# An antibody Fv against the Treponema protease Prp

The binder covered a surface of Prp, a ribosomal processing cysteine protease from Treponema, where a helix lay beside several strands and a loop. The structures were models, and every effect on binding came from computation rather than experiment.

Target sequence: MTEVTLSCGRNGAVKTCEANGHACSSRKGSDVVCAAVSALLKTAMLVLSHTENVAFDADVSARGKLAFRADMQENLGGPDKIEAESRLRCVADFIRSGVSSVSDEYPGYVLLRENTIG

Starting Fv: VH: QVQLQQSGPGLVKPSQTLSLTCGISGDSISSDGVSWNWLRQSPSRGLEWLGRTYYKSGWKNDYAVSMKSRITINPDTSRNQFSLQLNSVTPEDTAVYYCARGVDLNEFLDLYILDVWGRGTLVTVSS VL: QSVLTQPPSASGTPGQRVTISCSGSSSKLRLLFLNWYQQVPGKPPKLLIYYNKNRPSGVSDRFSGSKSGTSASLAISGLQSEDEADYYCEAFDLSRGESVFGGGTKLTVL

Here is the predicted structure of the unmutated complex.
Amino acid sequence: MTEVTLSCGRNGAVKTCEANGHACSSRKGSDVVCAAVSALLKTAMLVLSHTENVAFDADVSARGKLAFRADMQENLGGPDKIEAESRLRCVADFIRSGVSSVSDEYPGYVLLRENTIG
Amino acid sequence: QVQLQQSGPGLVKPSQTLSLTCGISGDSISSDGVSWNWLRQSPSRGLEWLGRTYYKSGWKNDYAVSMKSRITINPDTSRNQFSLQLNSVTPEDTAVYYCARGVDLNEFLDLYILDVWGRGTLVTVSS
Amino acid sequence: QSVLTQPPSASGTPGQRVTISCSGSSSKLRLLFLNWYQQVPGKPPKLLIYYNKNRPSGVSDRFSGSKSGTSASLAISGLQSEDEADYYCEAFDLSRGESVFGGGTKLTVL
């Protein structure tokens, strides 16, 4: 079972995401689930890593684990803050919707957990 | 310790097939989370990744877009080695060819890092 | 032409800190993770930094990697004569399914 934990701020902006996987088992359908979750998380990371005024960092050194974080730059205000918050909310929605769709189609393969920080 | 031993001819005539072999010691060609890569290096083109083979629910290949029409990389599990065939070579294919082991340290990414390299084989394409 | 852009050369004196940059040359190339390789003359490339900032076992902590926005850097602190080599950045292009390398940076220790 793959567990995805999405942590967002009170404004809905993505803060961290962690994935812990046993998705590469020989269980029927596990390859499809692994590929789907991998594509969703890689795409989210690509968007975050190229988002203006957002610091992105990832820990991918442990086998079977993925963790990343996104933080708005300090003292960001005005239109730049609104834009960065909007993009971070969009990424949170993307992860939530994508992982939930995989979970619904493949019951028992993926679990989405959500937290609010702050 | 993983080591890679390259072999093959250093001179190939234009329009012929370049063939190289990479032997693996200290690891299995079928190892999970590992890929087996060919690269080349020349003064004009620098360092180029050519392609890879790996086992993930069956044998798979990824090839550089520029090479797809001419390249084949095959595993040989009985000899624990893998090969490169590059068809219809021209002088532009003259380079030092490397084999390298790729390791995917994270099962979610399918992103391989090239952590062990062969010593290289100079292949000259000339009449 | 290299898909990843590096300066062709860099230099420093022993004890200095030098930085080598790497950035995508196309607006469609997205840099998620970069690896760095050191190549001493006459030898194959050797993995120096992986996934932007991690060092393999046996690589000195004088070497560090970072990524900020659309560019990445390799930093070498306490420069030594043995650091004279070529340095290559590399990334996997997710849209094309292939690894791409920078053109390399020749580091000279004066």
């Amino acid at each position: 079972m793959t567990e995805v934990t999405l942590s967002c701020g009170r404004n809905g902006a993505v803060k961290t995401c962690e994935a812990n996987g046993h998705a590469c088992s020989s269980r029927k359908g596990s390859d499809v689930v692994c590929a789907a979750v991998s594509a969703l998380l890689k795409t989210a990371m690509l968007v975050l890593s190229h988002t203006e005024n957002v610091a992105f960092d990832a820990d991918v050194s442990a086998r079977g684990k993925l963790a990343f974080r996104a933080d708005m730059q300090e003292n960001l205000g005005g239109p730049d803050k609104i834009e960065a918050e909007s993009r971070l909310r969009c990424v949170a929605d993307f992860i939530r919707s994508g992982v939930s769709s995989v979970s619904d189609e493949y019951p028992g393969y993926v679990l989405l957990r959500e937290n609010t920080i702050g | 310790q993983v080591q890679l031993q390259q072999s093959g001819p250093g001179l190939v005539k234009p329009s012929q097939t370049l063939s190289l072999t990479c032997g693996i010691s200290g690891d299995s060609i079928s190892s999970d989370g590992v890929s087996w890569n060919w690269l080349r290096q020349s003064p004009s083109r620098g360092l180029e990744w050519l392609g890879r083979t790996y086992y993930k629910s069956g044998w798979k290949n990824d090839y550089a877009v520029s090479m797809k029409s001419r390249i084949t990389i095959n595993p040989d599990t009985s000899r624990n080695q893998f090969s490169l065939q590059l068809n219809s070579v021209t002088p532009e294919d003259t380079a030092v060819y490397y084999c390298a082991r790729g390791v995917d340290l994270n099962e979610f990414l399918d992103l391989y890092i090239l952590d062990v390299w062969g010593r290289g084989t100079l292949v000259t394409v000339s009449s | 032409q290299s898909v990843l852009t590096q300066p062709p050369s860099a230099s420093g004196t022993p004890g200095q800190r030098v930085t080598i940059s790497c950035s995508g040359s196309s607006s469609k190339l997205r840099l998620l993770f970069l690896n760095w390789y050191q190549q001493v003359p006459g030898k194959p490339p050797k993995l120096l930094i992986y996934y932007n900032k991690n060092r393999p076992s046996g690589v000195s902590d004088r070497f560090s990697g970072s990524k900020s926005g659309t560019s990445a850097s390799l930093a070498i602190s306490g420069l030594q004569s043995e650091d004279e080599a070529d340095y290559y950045c590399e990334a996997f292009d997710l849209s094309r399914g292939e690894s791409v390398f920078g053109g390399g940076t020749k580091l000279t220790v004066l």

Numbering ran sequentially along each chain, without an antibody scheme. Initially, heavy-chain F108 in CDR-H3 sat among target T2, A19, N20, V37 and G64–L66. The light chain covered target K42, M45 and L46 on the helix and the stretch from F56 to V60. Each round was compared with the baseline, the best design up to then.

## Round 1

Heavy-chain N106R with light-chain F33Y sharply decreased predicted affinity. N106, in CDR-H3, had hydrogen-bonded to the backbone of target K65, and both original residues had rested against target V60. The variant could not be placed reliably, so contacts offered no explanation.

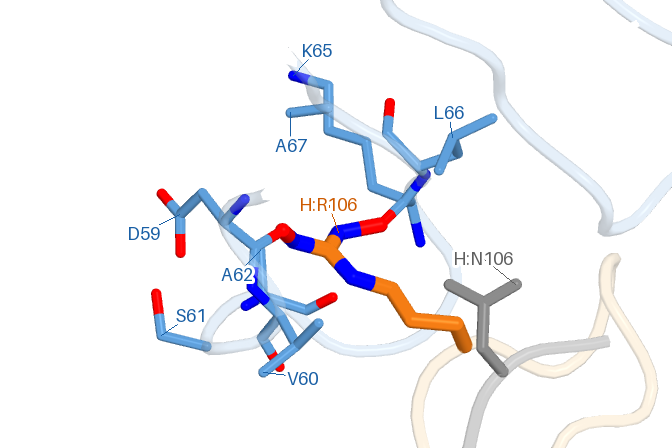
Heavy-chain N106R near target V60, A62 and K65, with the old side chain gray, the new one orange and target residues blue. Only one of the repeated predictions is pictured each time, with dashes for its possible hydrogen bonds; the description keeps to bonds found in a majority of the models.

## Round 2

Heavy-chain F108M and L109Q were predicted to impair binding. Their backbone hydrogen bonds survived, but methionine kept only target L66 of the ring's packing partners, and glutamine lost leucine's packing against target K42 and V60. Reduced nonpolar contact at either position could have been responsible.

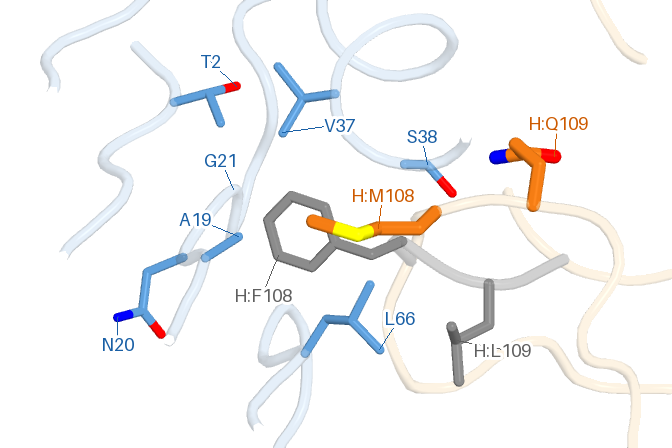
Heavy-chain F108M and L109Q near target A19, V37, S38 and L66.

## Round 3

With heavy-chain F108W and light-chain L31Y, predicted affinity increased, giving a new baseline. Tryptophan kept most of phenylalanine's neighbors, added packing against target H22 and S38, and hydrogen-bonded to the target G64 backbone. Its indole offered a larger surface and an NH donor that phenylalanine lacked. Light-chain position 31 only grazed the helix before and after, making tryptophan the likelier contributor, although it was not tested alone.

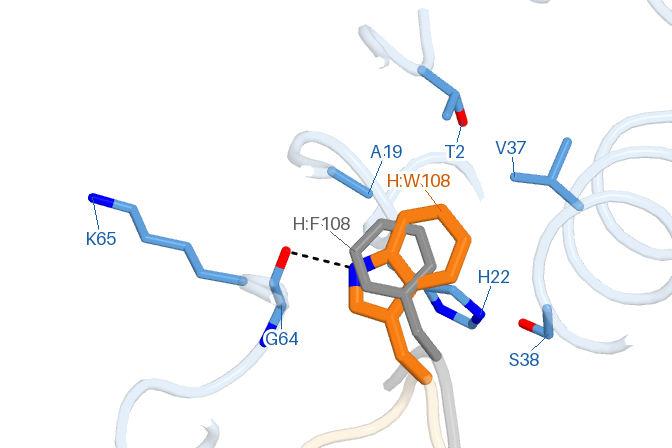
Heavy-chain F108W among target H22, V37, S38 and G64.

## Round 4

Heavy-chain S57N and L109I, with light-chain L32F and F33L, were predicted to destabilize the complex. Heavy-chain position 109 lost its backbone hydrogen bond to target K42, and position 57 its faint contact with target D31. In CDR-L1, F32 gave up leucine's packing against the helix, while L33 reached target V60 but no longer A58. Preserving hydrophobic character apparently did not ensure a fit.

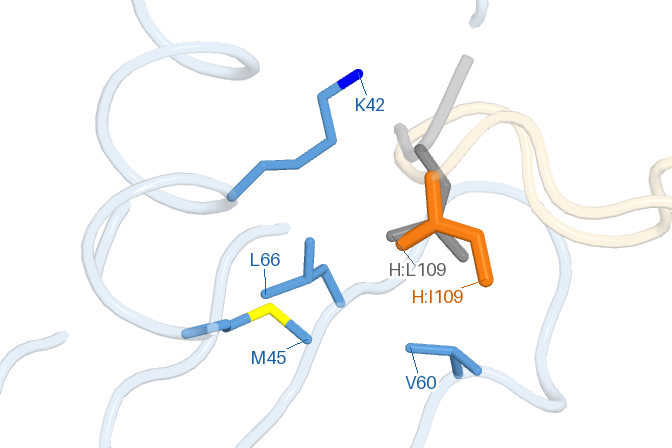
Heavy-chain L109I near target K42, M45, V60 and L66.

## Round 5

Predicted binding was reduced by heavy-chain N106Q and W108F. In the baseline, N106 hydrogen-bonded to the backbone of target V60, A62, G64 and K65; glutamine retained only V60 and K65. Phenylalanine surrendered the indole's bond to target G64 and packing that included H22 and V37. Either substitution could have loosened the hold on the loop.

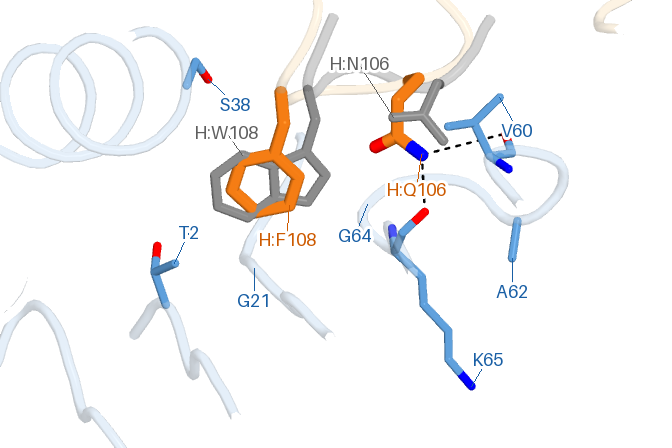
Heavy-chain W108F and N106Q near target S38, V60, G64 and K65.

## Round 6

Combining heavy-chain D104Y and D110A with light-chain L29Y and L32P greatly decreased predicted affinity. Of the replaced residues, only L32 had made substantial contact, and proline kept target L46 while losing K42 and M45. Heavy-chain N106 and W108 also lost contacts with target G64. Proline may have distorted CDR-L1, but removing the aspartates could equally have disturbed CDR-H3.

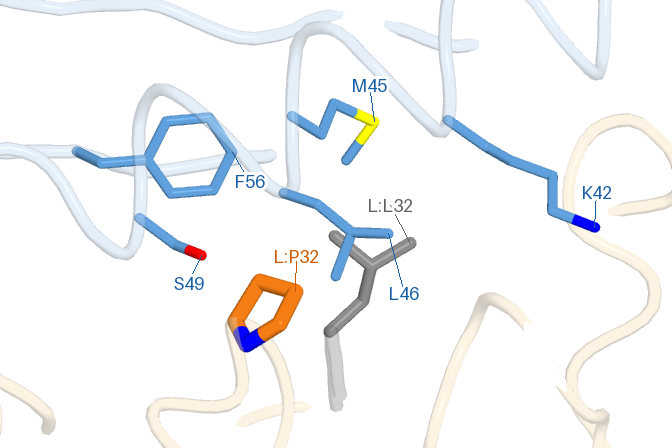
Light-chain L32P beside target K42, M45 and L46.

## Round 7

Light-chain Y31M and F33V were predicted to impair binding. F33 had lain against target A58 and V60, whereas valine merely brushed V60, probably for lack of reach. Methionine lost tyrosine's marginal helix contacts, and the salt bridge from light-chain K53 to target D57 disappeared.

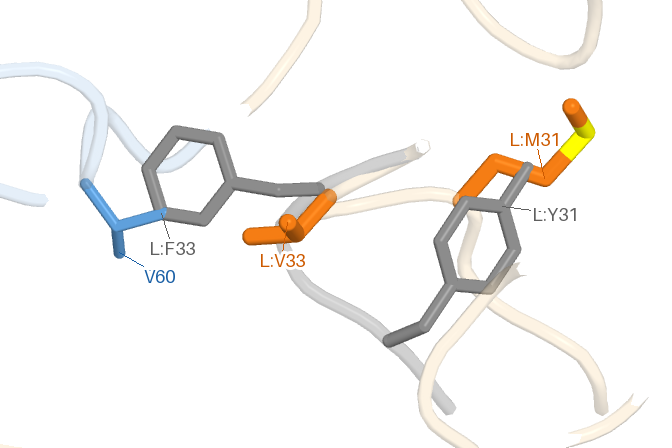
Light-chain F33V and Y31M with target V60, the old binder superimposed on the new pose.

## Round 8

The lone substitution light-chain Y51M, in CDR-L2, strongly reduced predicted binding. Methionine still touched target V60, so the local contact did not explain the loss. Elsewhere, hydrogen bonds from heavy-chain N106 to target G64 and heavy-chain E107 to target H22 vanished, suggesting that the rigid tyrosine ring had helped position CDR-H3.

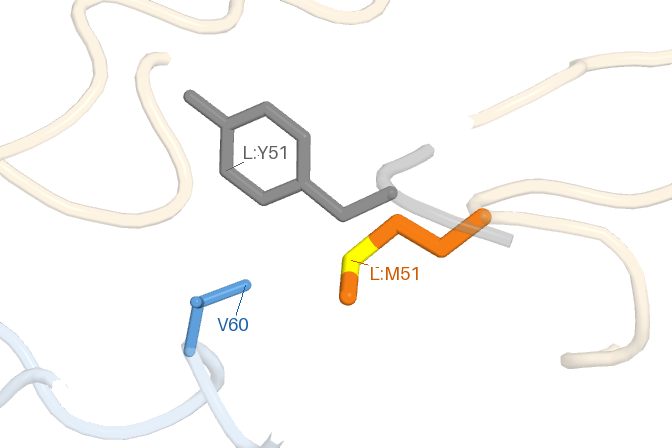
Light-chain Y51M beside target V60.

## Round 9

Light-chain S95K, in CDR-L3, was predicted to stabilize the complex and joined the baseline. Neither serine nor lysine made persistent target contact, so the benefit was presumably indirect. Light-chain N54 gained a hydrogen bond to target S61, and light-chain L94 and heavy-chain L109 gained packing against target K42. L109 also lost its backbone bond to K42, leaving no clear explanation in the contacts.

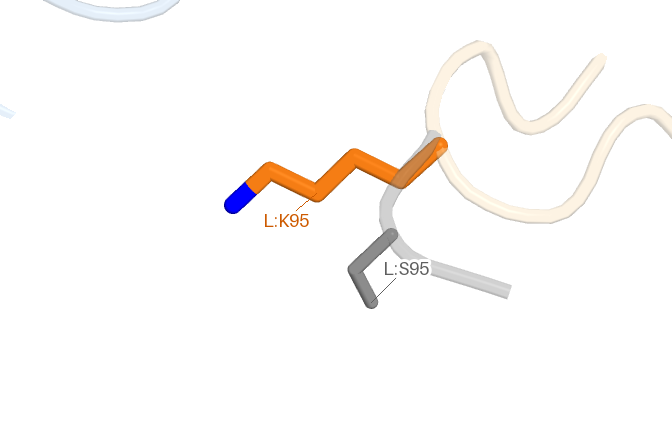
Light-chain S95K, with no target residue near enough to show.

## Round 10

Predicted affinity decreased with heavy-chain G33D and N106Q. D33, in CDR-H1, just reached target R63. In a shifted pose, glutamine bonded to the backbone of target K65 and L66, abandoning V60, A62 and G64, and heavy-chain E107 lost its salt bridge to R63. The longer amide seemed to fit the loop poorly.

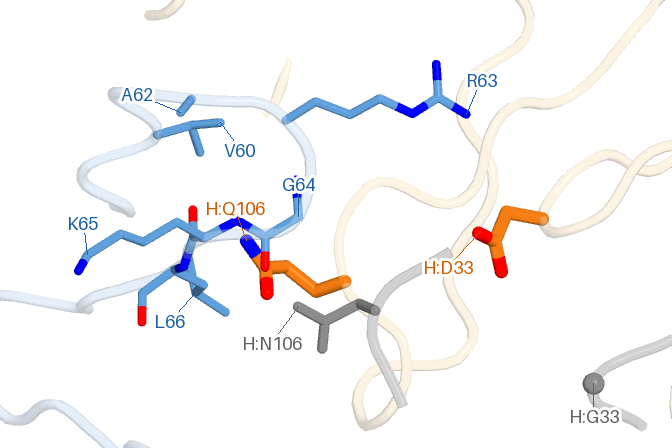
Heavy-chain N106Q and G33D near target R63, K65 and L66.

## Round 11

Heavy-chain N106Q alone was predicted to impair binding severely. Glutamine bonded to the same target residues as asparagine had, but the pose moved and heavy-chain W108 lost target T2, A19 and V37. Accommodating the extra methylene apparently cost the neighboring ring its seat. The comparison also suggested that G33D had softened the preceding loss.

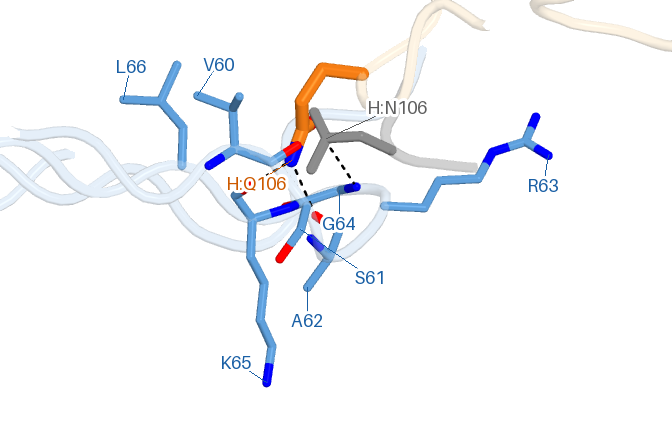
Heavy-chain N106Q beside target V60, A62, G64 and K65.

## Round 12

Heavy-chain L109P with light-chain L32I, F33W and Y51V reduced predicted binding. The pose shifted: P109 and I32 gained helix contacts and V51 kept target V60, but W33 left target A58–V60 for F56 while retaining M45. Heavy-chain N106 lost its bonds to target V60 and A62. Added helix packing seemingly could not repay the losses at the loop.

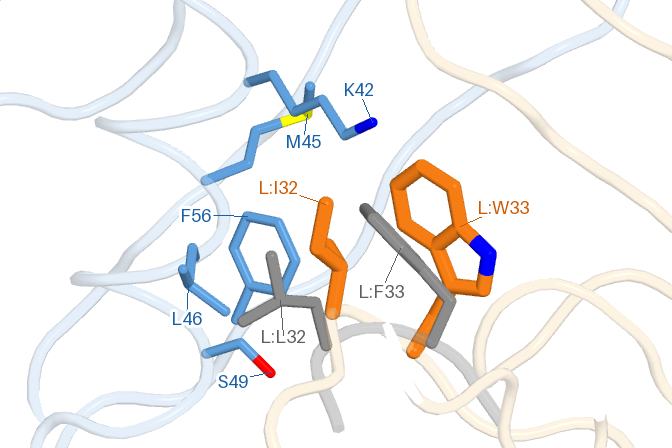
Light-chain F33W and L32I near target M45, L46 and F56, the old binder superimposed on the new pose.

## Round 13

Heavy-chain D104N and E107D were predicted to destabilize the complex. D107 preserved the salt bridge to target R63 and added contacts with H22 and G64, while the N104 backbone bonded to R63. These local gains did not explain the outcome. Possible costs were the removal of negative charge near R63 and the lost bonds from heavy-chain N106 to target G64 and light-chain N54 to target S61.

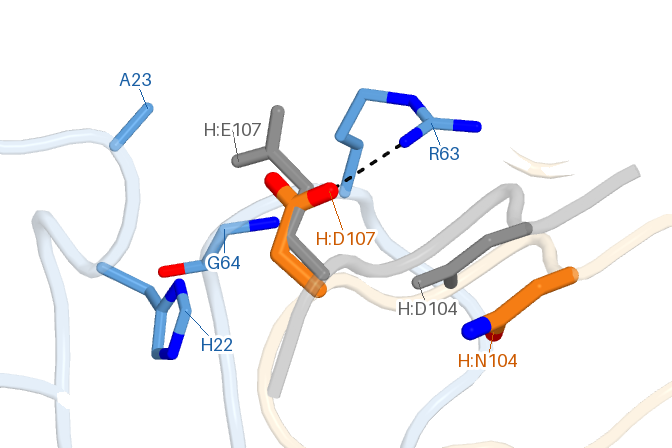
Heavy-chain E107D and D104N near target H22, R63 and G64.

## Round 14

Heavy-chain G33D, L105E and E107D, with light-chain Y31L, improved predicted binding and became the baseline. D33 and E105 formed new salt bridges to target R63, while D107 maintained the existing one and packed against target H22. The restored light-chain L31, like the tyrosine it replaced, made no lasting contact. Surrounding the arginine with carboxylates plausibly supplied the gain, though no single substitution could be credited.

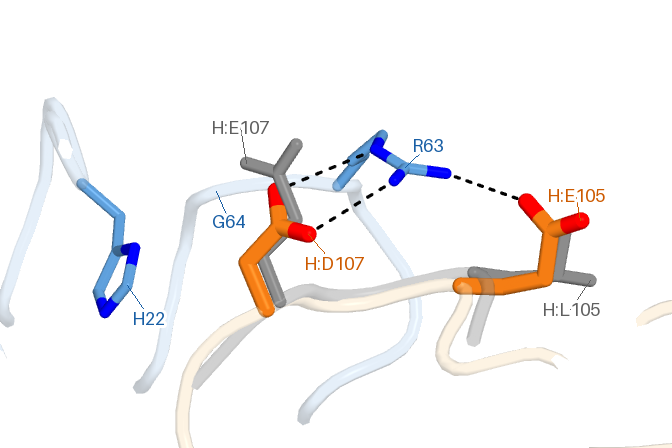
Heavy-chain E107D and L105E near target H22, R63 and G64.

## Round 15

With heavy-chain D33E and N106D and light-chain L32V and N54S, predicted affinity decreased. D106 lost asparagine's hydrogen bonds to the loop, and heavy-chain positions 33, 105 and 107 all lost their salt bridges to target R63. V32 retained target F56, but S54 scarcely reached S61. Extra negative charge was apparently no substitute for well-placed polar groups.

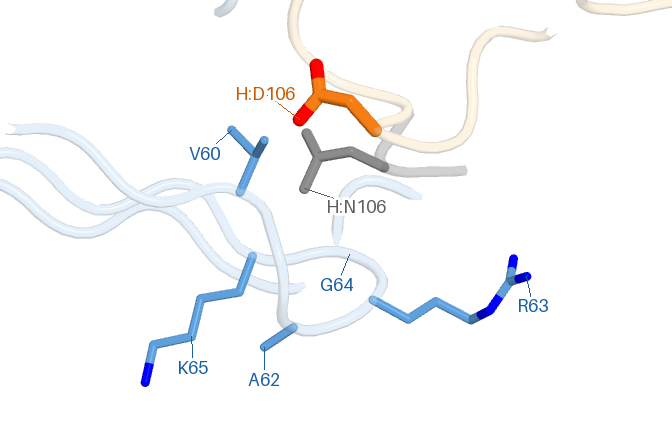
Heavy-chain N106D near target V60, R63 and G64.

## Round 16

On its own, heavy-chain N106D was predicted to destabilize the complex greatly. Aspartate still lay against target V60, but the hydrogen bonds to V60, A62, G64 and K65 were gone. Although similar in size, it lacked asparagine's NH2 donor and probably presented a negative charge to backbone carbonyls.

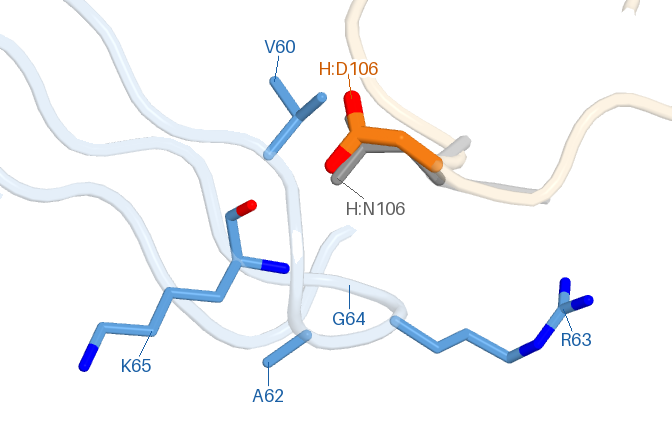
Heavy-chain N106D beside target V60, A62, G64 and K65.

## Round 17

Heavy-chain D32G and S57T, with light-chain S27N and F33E, markedly reduced predicted binding. F33 had spread across target M45, A58, D59 and V60, whereas glutamate kept only V60. The other substituted positions had little or no target contact. A charge on this largely nonpolar patch, beside acidic D59, was the likeliest cause, though it was not isolated.

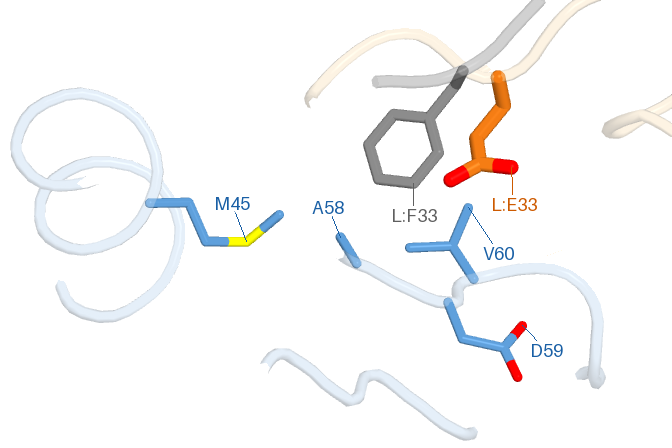
Light-chain F33E near target M45, A58, D59 and V60.

## The resulting design

The best design came from round 14, with predicted affinity far above that of the start. It carried heavy-chain G33D, L105E, E107D and F108W, and light-chain S95K.

Final Fv: VH: QVQLQQSGPGLVKPSQTLSLTCGISGDSISSDDVSWNWLRQSPSRGLEWLGRTYYKSGWKNDYAVSMKSRITINPDTSRNQFSLQLNSVTPEDTAVYYCARGVDENDWLDLYILDVWGRGTLVTVSS VL: QSVLTQPPSASGTPGQRVTISCSGSSSKLRLLFLNWYQQVPGKPPKLLIYYNKNRPSGVSDRFSGSKSGTSASLAISGLQSEDEADYYCEAFDLKRGESVFGGGTKLTVL

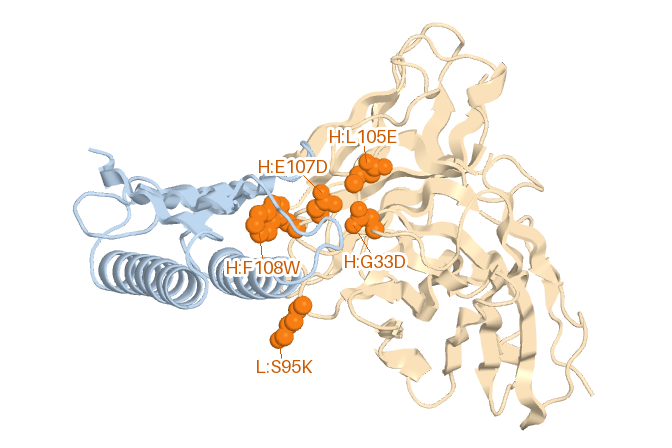
The final complex, with the target pale blue, the binder pale orange and side chains differing from the start as orange spheres.

## What the predictions favored

The predictions favored an interface centered on CDR-H3. Heavy-chain position 106 called for asparagine, a short amide able to donate hydrogen bonds to the target's V60–K65 backbone. Heavy-chain position 108 favored a large aromatic residue, with tryptophan both packing between helix and strands and bonding to target G64. Acidic residues at heavy-chain 33, 105 and 107 together complemented target R63.

Around this center, the preferred designs kept aromatic light-chain F33 and Y51 against target V60, and leucines at heavy-chain 109 and light-chain 32 near the helix. Lysine was favored at light-chain 95 and touched target L46 in the final model, though its role remained uncertain.

The clearest changes to avoid were lengthening or charging heavy-chain N106 and exchanging light-chain Y51 for methionine. Every design that replaced light-chain F33 or L32, or heavy-chain L109, also lost predicted affinity, although always alongside other substitutions.